Mutating a minibinder against the SCP2 domain of UbiT

A tryptophan on a β-strand is the most distinctive residue of this binding site, which also takes in aliphatic side chains and acidic loops. The target is the SCP2 domain of the ubiquinone biosynthesis accessory factor UbiT from Escherichia coli O6:H1, and the binder is an 85-residue design that meets it with an N-terminal loop and two helices.

Target sequence: LDDGELEFLEGRWLSIHVRDIDLQWFTSVVNGKLVVSQNAQADVSFSADASDLLMIAARKQDPDTLFFQRRLVIEGDTELGLYVKNLMD

Starting binder: NEDDYGGLLKKVKSPRMAKQLKNYFKALRAIAKQKVKEQEKFVKKNPGDKRGKRKLAILKKFYKVAEIKIKHAKKRIKELEEAAN

All structures and outcomes here are computational predictions, judged at the interface, and none is a measurement. Mutations are always in the binder, and each variant is compared with its parent, the best design up to that point.

1. Is predicted binding enhanced by K11I+R16N+L28M? No, it is diminished. In the binder's loop, Ile11 escapes the like charge of target Arg59 and keeps its backbone bond to Leu1, but loses lysine's hydrogen bond to the Asp89 backbone. On helix 1, Asn16 trades a salt bridge with target Asp3 for a hydrogen bond, while Met28 lies against target Trp25 as leucine does. The lost polar interactions may outweigh the relief from repulsion, though no mutation is isolated.

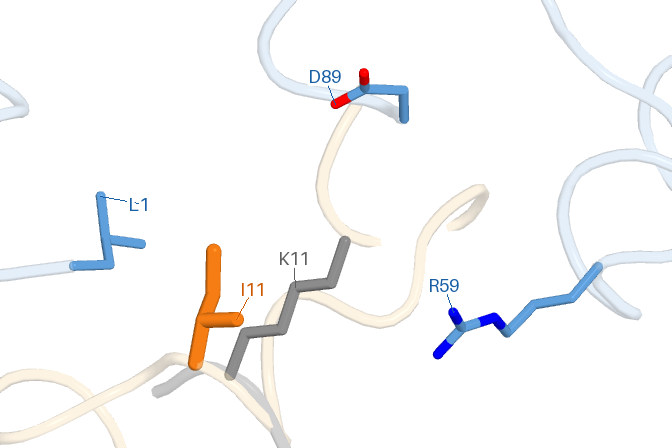
K11I beside target Leu1, Arg59 and Asp89, with the old side chain gray, the new one orange and target residues blue. Dashes in these pictures mark polar contacts in a single prediction; the discussion ignores those that don't recur across predictions.

2. Is K61L predicted to be affinity-enhancing, affinity-reducing or affinity-neutral? Slightly affinity-enhancing, and this variant becomes the parent. Both side chains reach from helix 2 to target Leu54, and leucine may suit that nonpolar neighbour a little better. Nearby, binder Lys69 settles against target Ala57 as binder Tyr5 leaves it.

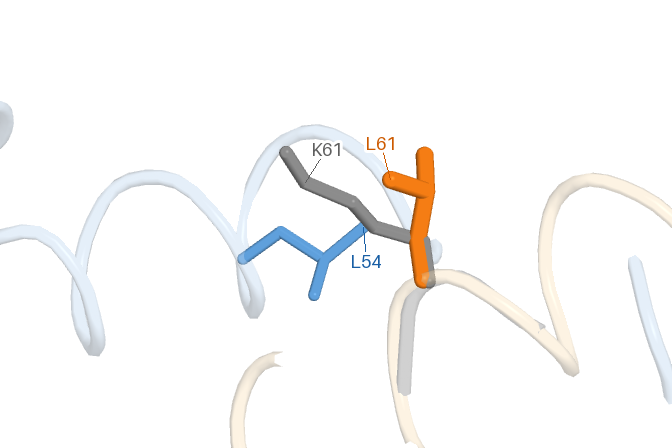
K61L next to target Leu54.

3. If L59Y is made, would you expect a stronger or weaker binder? Neither; the prediction is comparable, and the parent stays. On helix 2, Tyr59 keeps leucine's contact with target Ile21 and adds a hydrogen bond to the Asp22 backbone. However, the binder shifts and its Lys11 and Lys55 each lose a hydrogen bond to the target backbone, which may cancel the gain.

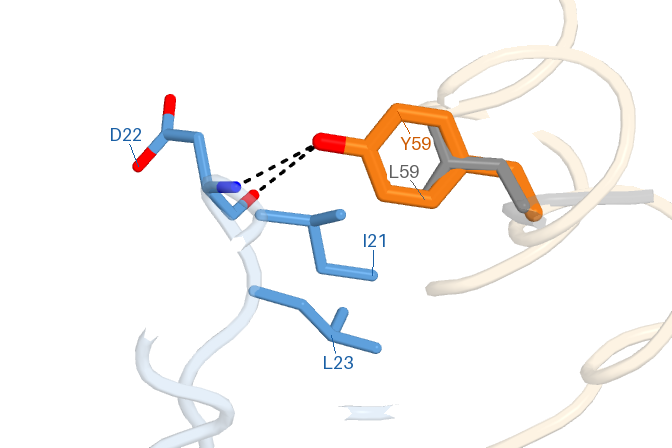
L59Y with target Ile21, Asp22 and Leu23.

4. Does M17K enhance modelled binding? No, it diminishes it. Met17 on helix 1 nestles against target Leu1 and Leu6, whereas lysine turns to target Asp2 and Asp3, forming a salt bridge with the latter. The binder moves, and its Gln20 loses a hydrogen bond to the backbone of target Leu34. A new charge pair apparently cannot replace the hydrophobic contact.

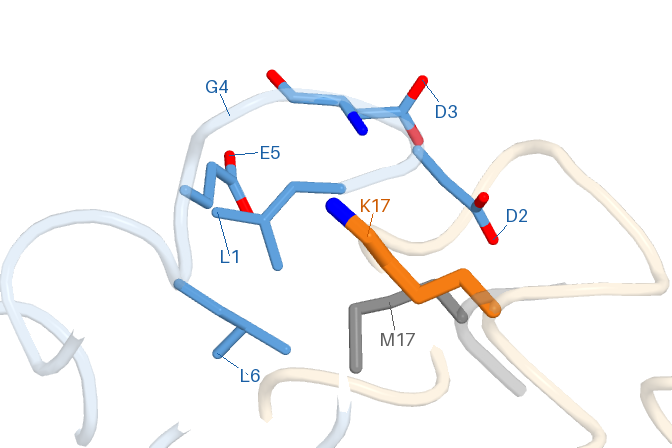
M17K alongside the target stretch from Leu1 to Leu6.

5. How would you categorise the predicted effect of Y24I+I58M+V65I on affinity? Strongly affinity-reducing. Tyr24 on helix 1 hydrogen-bonds to target Trp25 and Thr27; isoleucine still reaches target Leu34 and Val36 but makes neither bond, and the binder shifts. On helix 2, Met58 keeps target Ile21 and adds Ala50, while Ile65 only grazes target Leu54, which valine contacts properly. Losing the tyrosine is a plausible cause, but the other mutations may share the blame.

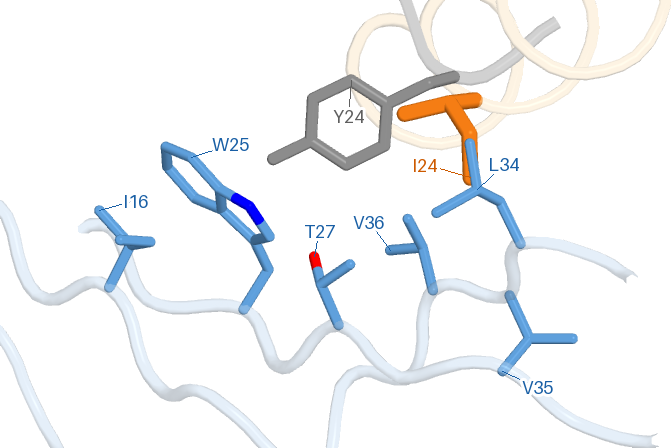
Y24I among target Ile16, Trp25, Thr27, Leu34, Val35 and Val36.

6. Would you call G6S+Y24F+H72F a stronger or weaker binder? Weaker, by prediction. Lacking a hydroxyl, Phe24 loses the hydrogen bonds to target Trp25 and Thr27; it also leaves Leu34, while staying against Thr27 and Val36. Neither Ser6 in the loop nor Phe72 on helix 2 has a steady target partner, and the binder sits differently. Position 24 shows the clearest local loss, although that does not establish the cause.

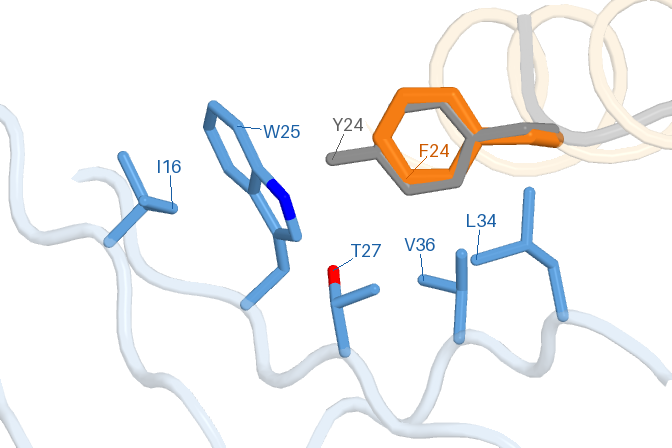
Y24F with target Ile16, Trp25, Thr27, Leu34 and Val36.

7. Is computed binding enhanced by G6A? No, it is diminished. Gly6 just brushes target Arg59, and alanine makes no lasting contact. Further along the loop, binder Leu8 and Lys11 lose their hold on target Leu87, while binder Asp4 and Tyr5 gain contact with target Ala58. The cost may therefore be indirect, through a rearranged loop.

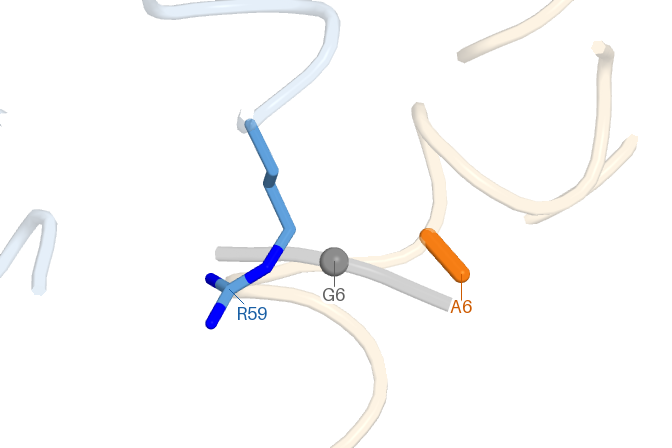
G6A near target Arg59.

8. Is G6S alone expected to enhance affinity, reduce it or be neutral? It is affinity-neutral in the model, and is not carried forward. Serine rests against target Arg59, which glycine hardly reaches, and the contacts with target Leu87 survive. Glycine is thus not essential here, and serine by itself is unlikely to explain variant 6.

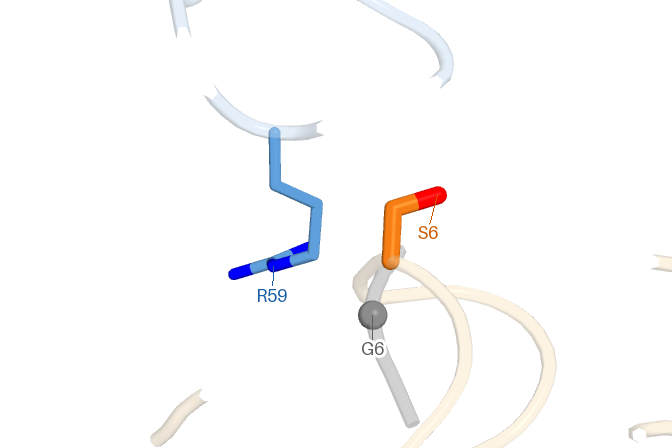
G6S near target Arg59.

9. If Y24F+L28M+L61M is made, is the predicted binder stronger or weaker? Neither; it is comparable, and the parent stays. Of the tyrosine's target partners, Phe24 retains only Val36, while Met28 and Met61 preserve the leucines' contacts with target Trp25 and Leu54. The binder's first two residues also come to lie on Trp25, perhaps compensating. Evidently the hydroxyl at position 24 can be spared in some combinations.

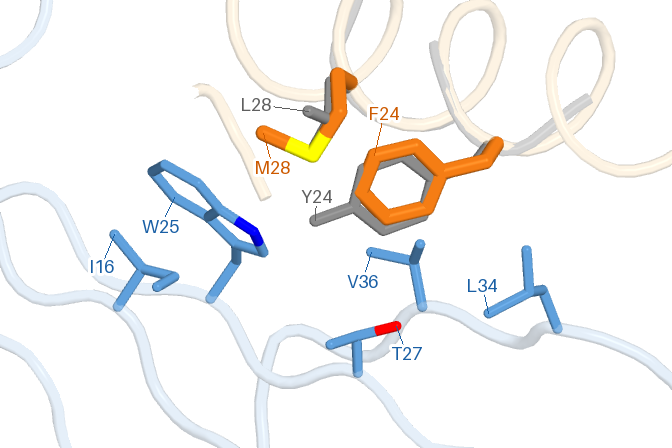
Y24F+L28M with target Ile16, Trp25, Thr27, Leu34 and Val36.

10. Does G7Y+I31V+K35M enhance predicted binding? No, it is greatly diminished. In the loop, Tyr7 replaces glycine's faint contacts with firmer ones to target Arg59 and Asp89, including a hydrogen bond to the latter's backbone. On helix 1, the shorter Val31 scarcely reaches target Gln38, while Met35 stays on target Leu23. Elsewhere, binder Phe62 loses target Ile21 and Leu23, and binder Leu8 loses target Leu87. The lost packing probably outweighs the gains, but cannot be assigned to one mutation.

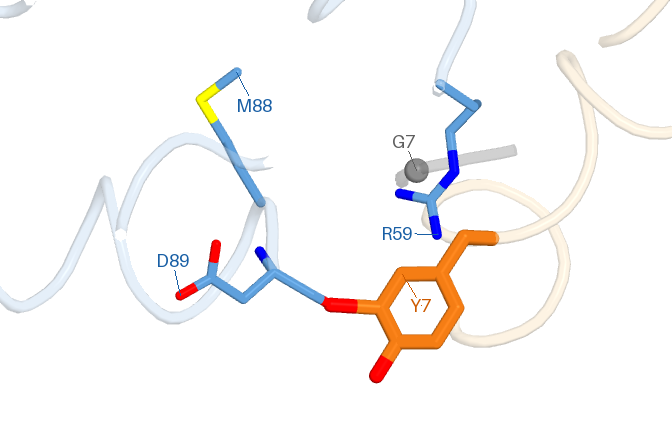
G7Y beside target Arg59, Met88 and Asp89.

11. Which category of predicted affinity change fits G6K+K35Q+K69Y? Affinity-neutral, so the parent is kept. Lys6 finds no steady partner, and Gln35 touches target Leu23 as lysine does. On helix 2, Tyr69 reproduces lysine's contact with target Ala57 and the hydrogen bond to its backbone. Quite different side chains seem able to do the same jobs here.

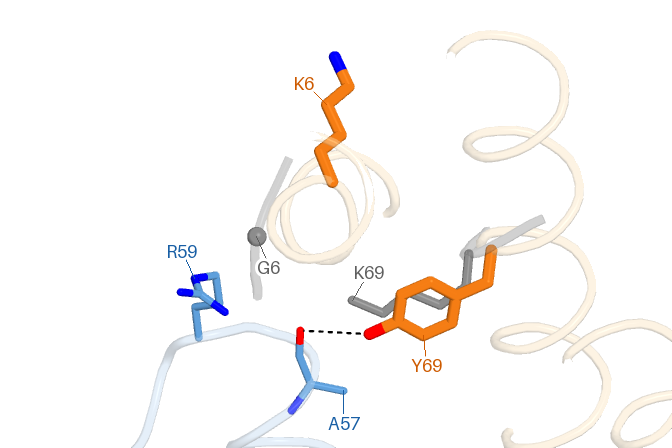
G6K+K69Y with target Ala57 and Arg59.

12. Would you expect N1S+A32V+L61K to give a stronger or weaker binder? Slightly stronger in the prediction, and it becomes the parent. On helix 1, Val32 reaches target Leu23, where alanine has no steady contact. Ser1, like asparagine, has no regular partner, and the restored Lys61 still lies along target Leu54. The added hydrophobic contact is the likeliest explanation, though it is not tested alone.

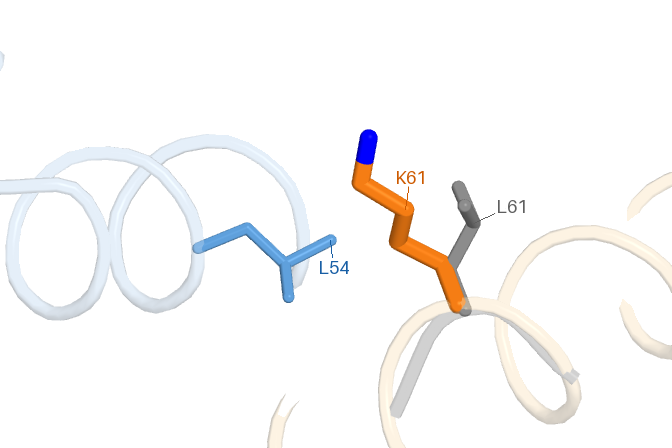
L61K next to target Leu54.

13. Is modelled binding enhanced by L9M+F42Y+L59Y? No, it is essentially unaltered, and the parent stays. Position 9 in the loop and position 42 on helix 1 have no steady target contact before or after. Tyr59 again keeps target Ile21 and bonds to the Asp22 backbone, without evident net benefit.

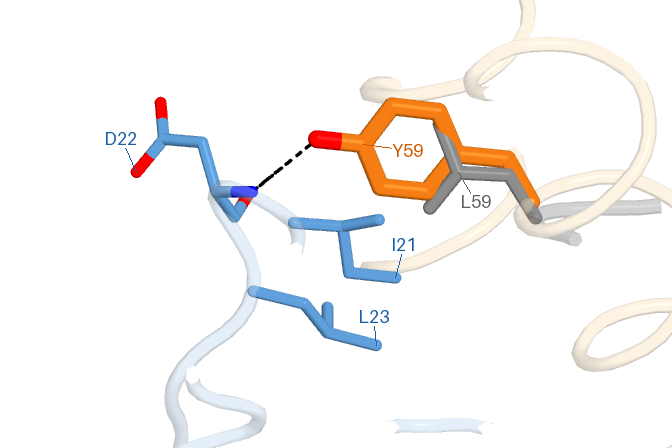
L59Y beside target Ile21, Asp22 and Leu23.

14. How would you categorise the computed effect of A30G+K53R+L59Y? Affinity-enhancing, and these mutations are kept. Gly30 on helix 1 and Arg53 on helix 2 lack steady target partners, like the residues they replace. Tyr59 engages target Ile21 and Asp22 just as in variant 13, while binder Phe62 gains target Leu53. A subtle reseating of helix 2 may help, but the contacts do not reveal which mutation is responsible.

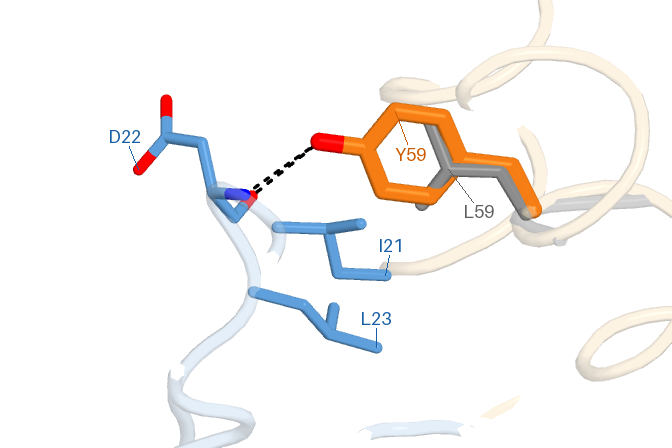
L59Y against target Ile21, Asp22 and Leu23.

The best design overall is variant 14, which carries N1S+A30G+A32V+K53R+L59Y relative to the start, with position 61 back to lysine. Its interface is confidently modelled and predicted to be far better than the starting one.

Final binder: SEDDYGGLLKKVKSPRMAKQLKNYFKALRGIVKQKVKEQEKFVKKNPGDKRGRRKLAIYKKFYKVAEIKIKHAKKRIKELEEAAN

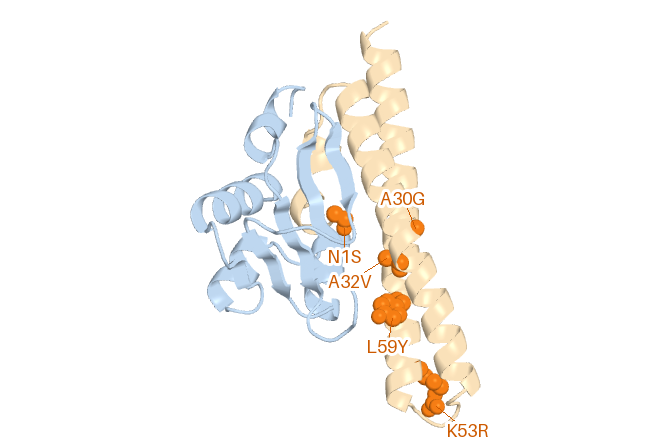
The final complex, with the target pale blue, the binder pale orange and side chains that differ from the start as orange spheres.

What does this target want from a binder? The predictions favor hydrophobic contact supported by hydrogen bonds, many to the target backbone. On helix 1, that means a nonpolar Met17 against target Leu6 and an aromatic residue at 24, with tyrosine able to bond to target Trp25 and Thr27. Aliphatic Leu28, Ile31 and Val32 cover target Trp25, Gln38 and Leu23 respectively. On helix 2, Phe62, never itself mutated, spans the hydrophobic patch from target Val18 and Ile21 to Leu53 and Leu54. Binder Tyr59 fits beside target Asp22 but accompanies a gain in only one combination, while positions 35, 61 and 69 appear tolerant.

The predictions disfavor lysine at binder position 17 and alanine at 6. Less certainly, because the mutations come in groups, they disfavor isoleucine at 24, a bulky residue at 7 with a shorter one at 31, and removing the charges at 11 and 16 together. In these models, a new contact seldom pays if established packing is lost along the way.